Biochemist: The target is a DUF3501 family protein from a Deltaproteobacteria bacterium: MMRPIALEDILGGERYASRRDAIRRRVIAHKQARRVAVGDRMTFLFEDRATVWYQVQEMLWVERITDLERMREELAVYNELLPGPAELSSTLLIAIDDARRVRDELQRLMGIDRHVRLEVGSAARIAGVFEGGRHTDEKLSTVQYVRFPLDPTLLARVATGAPLTLVVDHPNYRGRVPLPEPVRASLAADLGDPAVADRALREVRDGS

The starting nanobody, numbered sequentially along its chain, is: EVQLVESGGGLVQAGGSLRLSCVASGINVRTADMAWYRQPPGNERDWVATIARLPAEEADSVKGRFTVSRDNAKNTLYLQMNSLEPEDTATYYCWDNGSDIWGQGTLVTVSS

Modelled complex:
């Protein structure tokens, strides 16, 4: 299980401001091994301590939050994005380029929560588990939160190098993406060694 | 009733920066799924960036140069635009997914 982001992980306002440009560049680079595009409208970002830390740090800085109790409240919310034990956690963005089609496309994608999975090797499947309430009765929200829980056998296979494929198999949206090696390795490393996510956070925050 | 009011547009030299604001009422920006779109002259309205409860993402064409963020206390969504190029010239709109409401837009012109 990845350790929650704690107050000691948070840079104070002036220290964050002075490092912010460098941190942003390192986070953008880090996300390259955490992003998977499926087709032209769906992108999955696999969350870790580094990506979640950056989001909470940015929010605290923009809102100028210095009150410790408020900081603890925000940390608790952002820590919900972290994967649990034997699990991957991702944010799915549905970005529809043509504003005229946004409503119709989101309507046509209803039910997507039953149509996302990871495949391990040639045959094993891990169904994506969506956070509820991310839709109205008629259309999806553009952002979905999707977890991929692994049983112990699949965990061992993924941690030791099994190929991963991300599949969206909705009647109105289909895509099948073998994960690029940098992405596969990044996810496998998280599952194999809890310390990896700690190092990732230190690297984006501190540069080393 | 949901209302979104953009501001901060204007004329800027290439390489310059602008920050756009979208002040919301009738929704809570903290929990809303919101996005920025832009409409270049004579073209369709295209996606720029999205922010939801937690994560933010930007379109590939602006990644690294534009940042979407919010200030929950002011119920305001921001688009920070750096290293502006003439191709960024457009009317910029904020949008709330839940209500399907658009702002009136704010014009950004980037001169070469």
């Amino acid at each position: 299980m990845m350790r929650p982001i704690a107050l000691e992980d948070i840079l104070g306002g002036e220290r964050y401001a002075s490092r912010r440009d460098a941190i942003r560049r390192r986070v953008i680079a880090h996300k390259q091994a955490r992003r998977v595009a499926v087709g032209d409208r769906m992108t999955f970002l696999f969350e870790d301590r580094a990506t979640v830390w950056y989001q909470v740090q940015e929010m605290l800085w923009v809102e100028r939050i210095t009150d410790l109790e408020r900081m603890r409240e925000e940390l608790a919310v952002y820590n919900e994005l972290l994967p649990g034990p034997a699990e991957l956690s991702s944010t799915l963005l549905i970005a529809i380029d043509d504003a005229r089609r946004v409503r119709d496309e989101l309507q046509r994608l209803m039910g997507i929560d039953r149509h996302v999975r990871l495949e391990v090797g040639s045959a094993a499947r891990i169904a994506g588990v969506f956070e509820g309430g991310r839709h109205t009765d008629e259309k999806l929200s553009t952002v979905q939160y999707v977890r991929f829980p692994l049983d112990p056998t699949l965990l061992a296979r993924v941690a030791t190098g099994a190929p991963l494929t991300l599949v969206v198999d909705h009647p109105n949206y289909r895509g099948r993406v073998p994960l690029p090696e940098p992405v596969r390795a990044s996810l496998a490393a998280d599952l194999g060694d809890p310390a990896v996510a700690d190092r990732a956070l230190r690297e984006v925050r501190d540069g080393s | 009733e949901v209302q979104l009011v953009e501001s901060g547009g204007g004329l800027v030299q290439a390489g310059g920066s602008l920050r756009l604001s979208c002040v919301a009422s009738g929704i809570n920006v903290r929990t809303a799924d919101m996005a920025w779109y832009r409409q270049p002259p004579g073209n369709e309205r295209d996606w720029v960036a999205t922010i939801a409860r937690l994560p933010a993402e930007e379109a590939d064409s602006v990644k690294g140069r534009f940042t979407v963020s919010r200030d929950n206390a002011k119920n305001t969504l921001y688009l920070q635009m750096n290293s502006l190029e003439p191709e960024d010239t457009a009317t910029y709109y904020c949008w709330d997914n839940g209500s399907d409401i658009w702002g009136q837009g704010t014009l950004v012109t980037v001169s070469s």

Structural biologist: Every structure and binding verdict here comes from computation, not experiment.

Biochemist: The first trial is W95Q, in CDR3, where the tryptophan rests against target V102 and T142. Before I order it, does it hurt binding?

Structural biologist: Yes, predicted binding suffers badly, and no reliable pose emerges. Glutamine probably cannot replace the broad nonpolar surface of the ring.

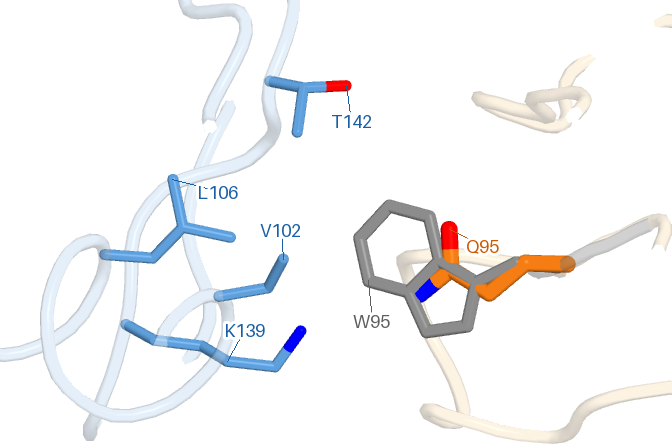
W95Q overlaid on the parent's pose near target V102 and T142, with the old side chain gray, the new one orange and target residues blue. Each close-up shows one of several predicted models, with close polar atoms joined by dashes; the text goes by what most predictions agree on, which may be fewer bonds.

Biochemist: Next, R53N with N97S. In CDR2, R53 forms a salt bridge with target E131 and touches Y145; in CDR3, N97 hydrogen-bonds to target K139 through both backbone and side chain. Would dropping this pair mean missing a better binder?

Structural biologist: No, predicted binding declines steeply, with no dependable pose. Both side chains get shorter and a charge disappears, but I can't divide the blame between them.

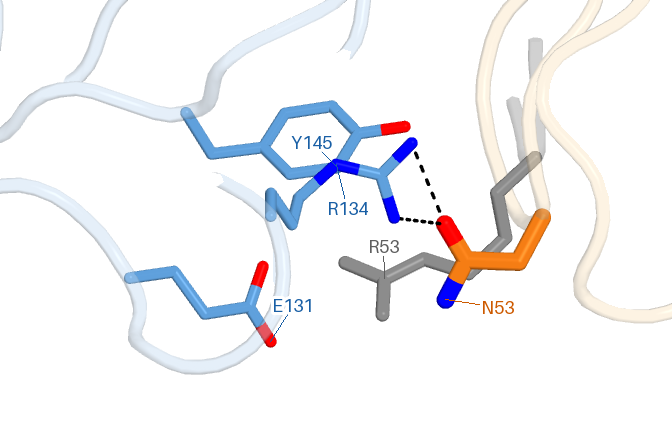
R53N beside target E131, R134 and Y145.

Biochemist: N97G removes the side chain that bonds to target K139. How does it compare with the parent?

Structural biologist: It falls short in predicted affinity. Only the backbone hydrogen bond to K139 remains, which suggests the side chain contributes. Glycine may also loosen the loop.

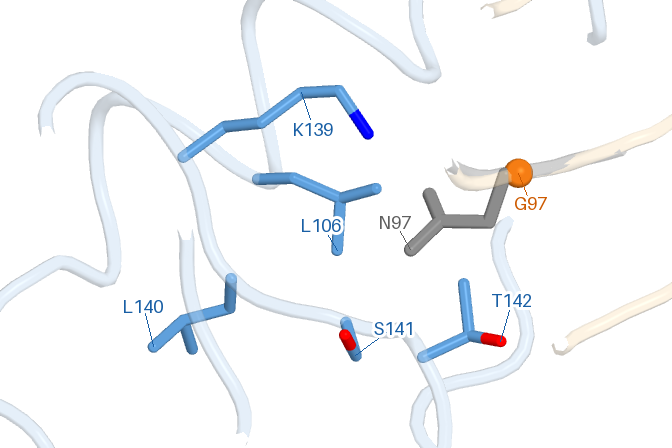
N97G near target K139, S141 and T142.

Biochemist: A56 in CDR2 only grazes target K31 and Q55. Is A56G an improvement?

Structural biologist: No, it is predicted to be neither better nor worse. Glycine makes no lasting contact, so the methyl group apparently adds little. Elsewhere, binder D33 trades its bonds to target R134 and S141 for hydrogen bonds to T142.

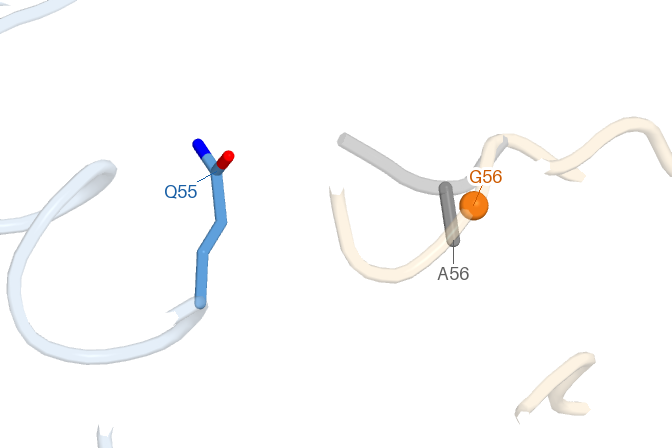
A56G beside target Q55.

Biochemist: T50 in CDR2 sits against target L93. Would T50R harm binding?

Structural biologist: Yes, severely in the prediction, which finds no trustworthy pose. A long, charged side chain probably has neither room nor a partner beside that leucine.

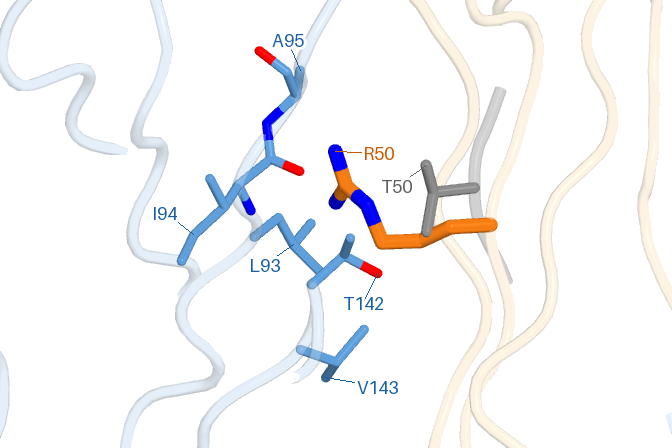
T50R near target L93, A95 and V143.

Biochemist: N97F puts a ring in place of the amide that bonds to target K139. Would I lose a better binder by skipping it?

Structural biologist: No, it is predicted to bind about the same. The backbone bond stays, the ring contacts target L106, T136, K139, L140 and S141, and binder D100 gains a salt bridge to K139. The new packing seems to offset the lost hydrogen bond.

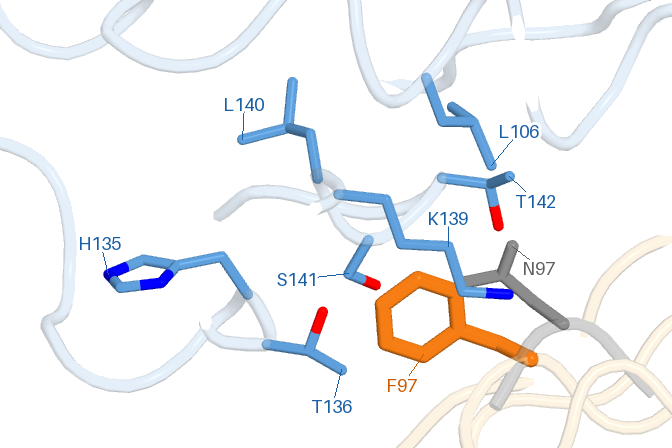
N97F among target L106, T136, K139, L140 and S141.

Biochemist: How does T50V, at the contact with target L93, measure up to the parent?

Structural biologist: It matches closely in predicted affinity. Valine keeps that contact, while binder L54 reaches target V77 and the backbone of binder A56 bonds to Q55. Valine is shaped like threonine, so compactness seems to matter more than the hydroxyl.

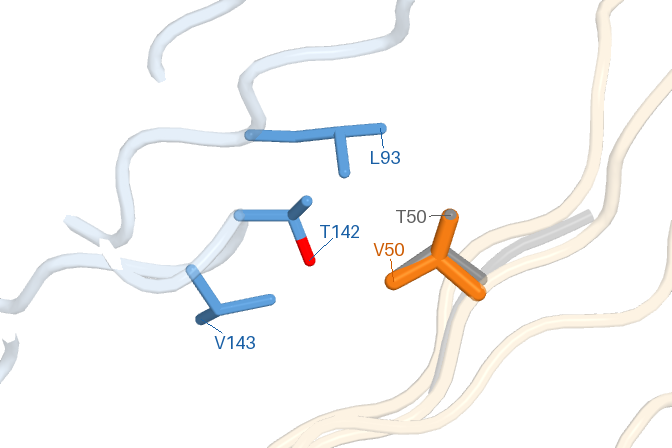
T50V beside target L93, T142 and V143.

Biochemist: Does W95D improve on the tryptophan lying against target V102 and T142?

Structural biologist: No, it is a large predicted regression, without a credible pose. It likely gives up the packing and puts a charge against nonpolar surface.

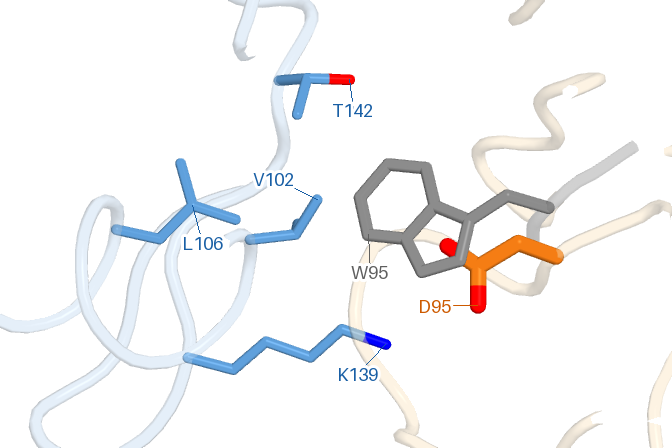
W95D near target V102, L106 and T142.

Biochemist: Before I order N97E, does replacing the asparagine at target K139 with an acid cost anything?

Structural biologist: No, the prediction is essentially neutral. The backbone still holds K139, and glutamate packs against and hydrogen-bonds to target S141 and T142, while binder T67 loses its packing on R24. Different side chains can apparently serve at 97, provided they contact this loop.

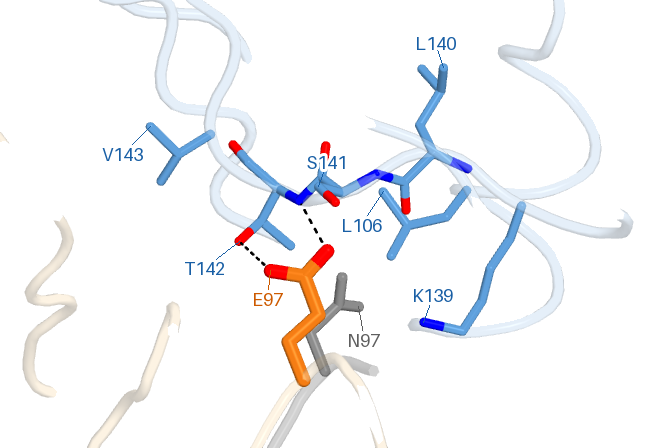
N97E beside target K139, S141 and T142.

Biochemist: Now D33L with L54Y. In CDR1, D33 pairs with target R134 and hydrogen-bonds to S141; binder L54 lies against target Y78 and L81. If I leave these out, do I miss a better binder?

Structural biologist: No, predicted binding drops sharply, and the pose is uncertain. Leucine cannot make aspartate's polar bonds, and tyrosine may crowd its site. Either or both could be responsible.

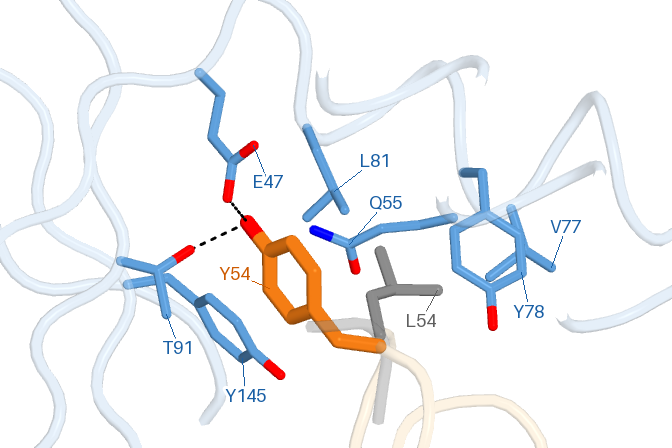
L54Y near target V77, Y78, L81 and Y145.

Biochemist: W95A leaves just a methyl where the ring meets target V102 and T142. How does it compare?

Structural biologist: Its predicted affinity falls far short, with no reliable pose. Alanine adds no charge or polarity, so losing the large ring is probably the problem common to all three replacements.

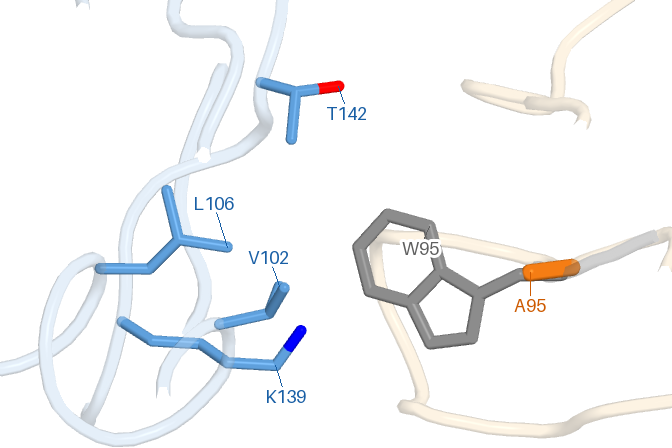
W95A overlaid on the parent's pose near target V102 and T142.

Biochemist: D33E lengthens the acid that engages target R134 and S141. Is that an improvement?

Structural biologist: No, predicted binding is level. Glutamate loses the R134 salt bridge but keeps a bond to S141 and reaches the backbone of target T142 and V143. Other contacts shift, including loss of binder R53's bridge to E131. Neither bridge looks indispensable.

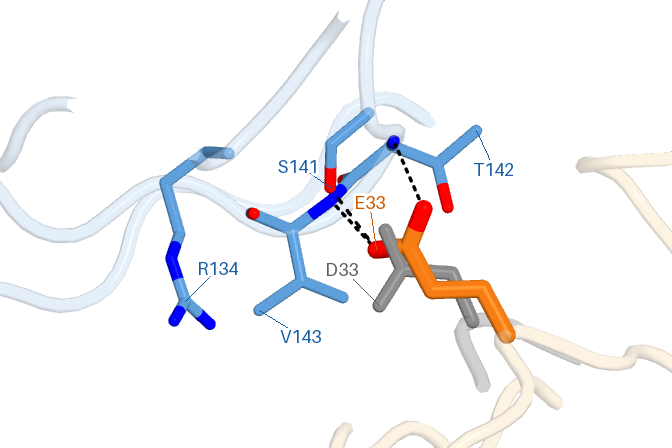
D33E beside target R134, S141, T142 and V143.

Biochemist: And D33K, reversing the charge beside target R134 and S141: does it hurt?

Structural biologist: Yes, predicted binding suffers greatly, and no convincing pose is found. Lysine would likely repel R134, and it cannot accept hydrogen bonds as the two acids do.

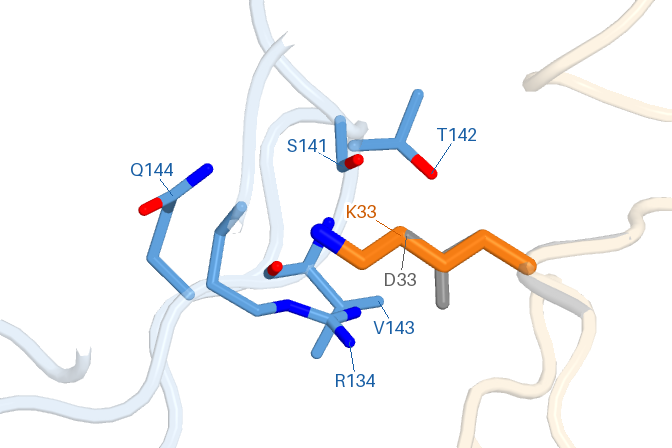
D33K overlaid on the parent's pose near target R134, S141 and T142.

Biochemist: D100 in CDR3 forms a salt bridge with target R103. Would cutting D100E from the panel cost me a better binder?

Structural biologist: No, it is expected to bind about equally. Glutamate bridges to both R103 and K139, but binder N97 loses its side-chain bond to K139, so the changes may cancel. The starting design is still the parent.

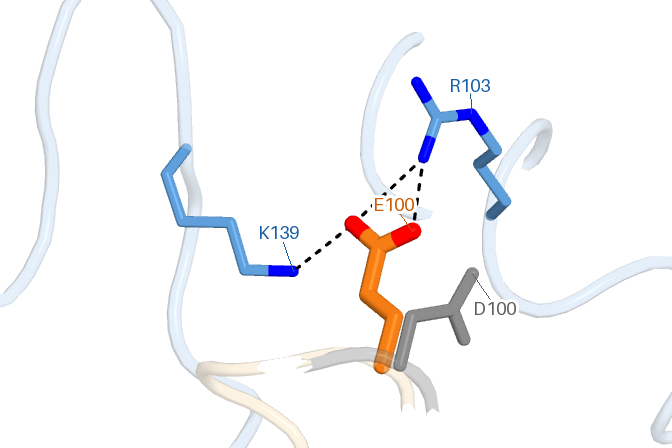
D100E with target R103 and K139.

Biochemist: Next, P55F with A56I in CDR2. The proline touches target T91, and the alanine brushes K31 and Q55. How does the pair compare with the parent?

Structural biologist: It outperforms it in predicted affinity and becomes the new parent. F55 covers target T91, L93 and V143, while I56 still makes only glancing contact. Binder L54 adds packing on V77 and Y145, and N97 on S141, though a few contacts go, including D33's bond to S141. An aromatic ring on those largely nonpolar strand residues is a plausible cause, but neither mutation is tested alone.

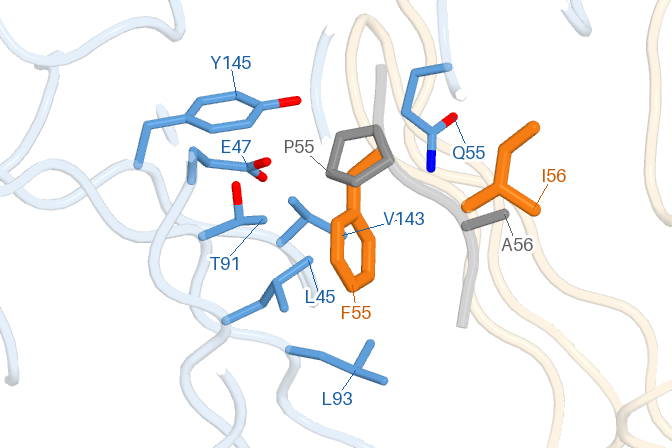
P55F and A56I near target Q55, T91, L93 and V143.

Biochemist: G98 in CDR3 only skims target T136 and K139. Does G98S improve on this parent?

Structural biologist: Yes, it is a predicted improvement and is carried forward. Serine touches the same residues just as lightly, so the contacts don't explain the gain. It might steady the loop, but that is a guess.

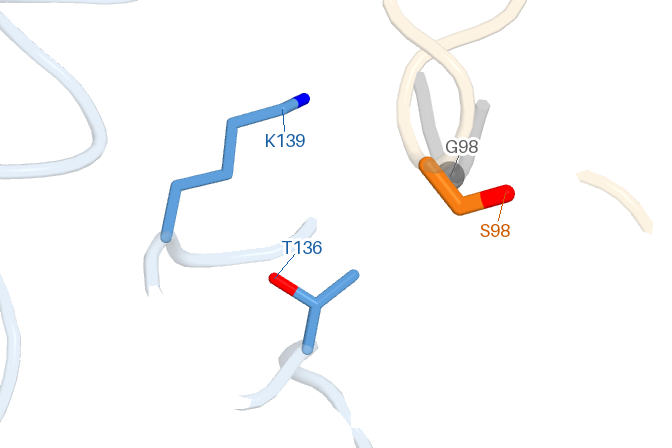
G98S beside target T136 and K139.

Biochemist: The parent's I56 makes only faint contact with target Q55. Before I order I56F, does it hurt binding?

Structural biologist: No, it is predicted to help, and it is kept. The ring packs against target Y54, Q55 and E58, and the backbone hydrogen-bonds to Q55. Binder D60 also gains a salt bridge to target R35, and N72 packs against E63. Phenylalanine seems to reach a helix surface that glycine, alanine and isoleucine leave mostly unused.

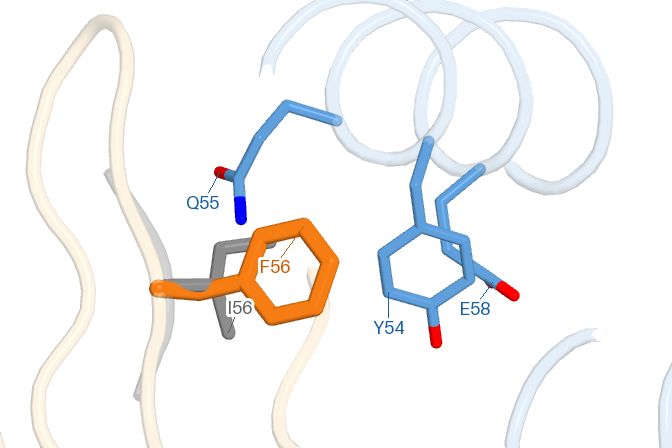
I56F beside target Y54, Q55 and E58.

Biochemist: Which design comes out best overall?

Structural biologist: The one carrying P55F, G98S and phenylalanine at 56, reached through A56I and then I56F. It is predicted to bind far better than the start, with a confidently modelled interface. Its sequence is: EVQLVESGGGLVQAGGSLRLSCVASGINVRTADMAWYRQPPGNERDWVATIARLFFEEADSVKGRFTVSRDNAKNTLYLQMNSLEPEDTATYYCWDNSSDIWGQGTLVTVSS

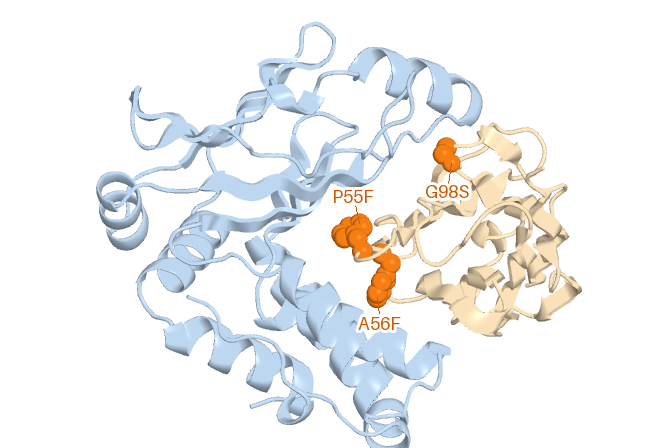
The whole final complex, with the target pale blue, the binder pale orange and side chains that differ from the start as orange spheres.

Biochemist: So what does this target want from a binder?

Structural biologist: The predictions favor broad nonpolar packing with polar bonds around it. In CDR2, that means a compact threonine or valine at 50 against target L93, and phenylalanines at 55 and 56, the first over T91, L93 and V143 and the second against Y54, Q55 and E58. Binder L54 lies on target V77, Y78, L81 and Y145, though it is never varied alone.

In CDR3, they favor tryptophan at 95 against target V102 and T142, a side chain at 97 that engages the K139 to T142 loop, serine over glycine at 98, and an acid at 100 facing R103. CDR1 position 33 also suits an acid, near target R134 and S141. The binder's framework residues Y37, R45, W47 and W102 pack along target L93, A95, A99 and V102, but their importance is untested.

The predictions argue against small or polar replacements at 95, arginine at 50, lysine at 33 and glycine at 97, and against the pairs R53N with N97S and D33L with L54Y. Extra contacts alone promise little, since several variants gain them with no better predicted binding.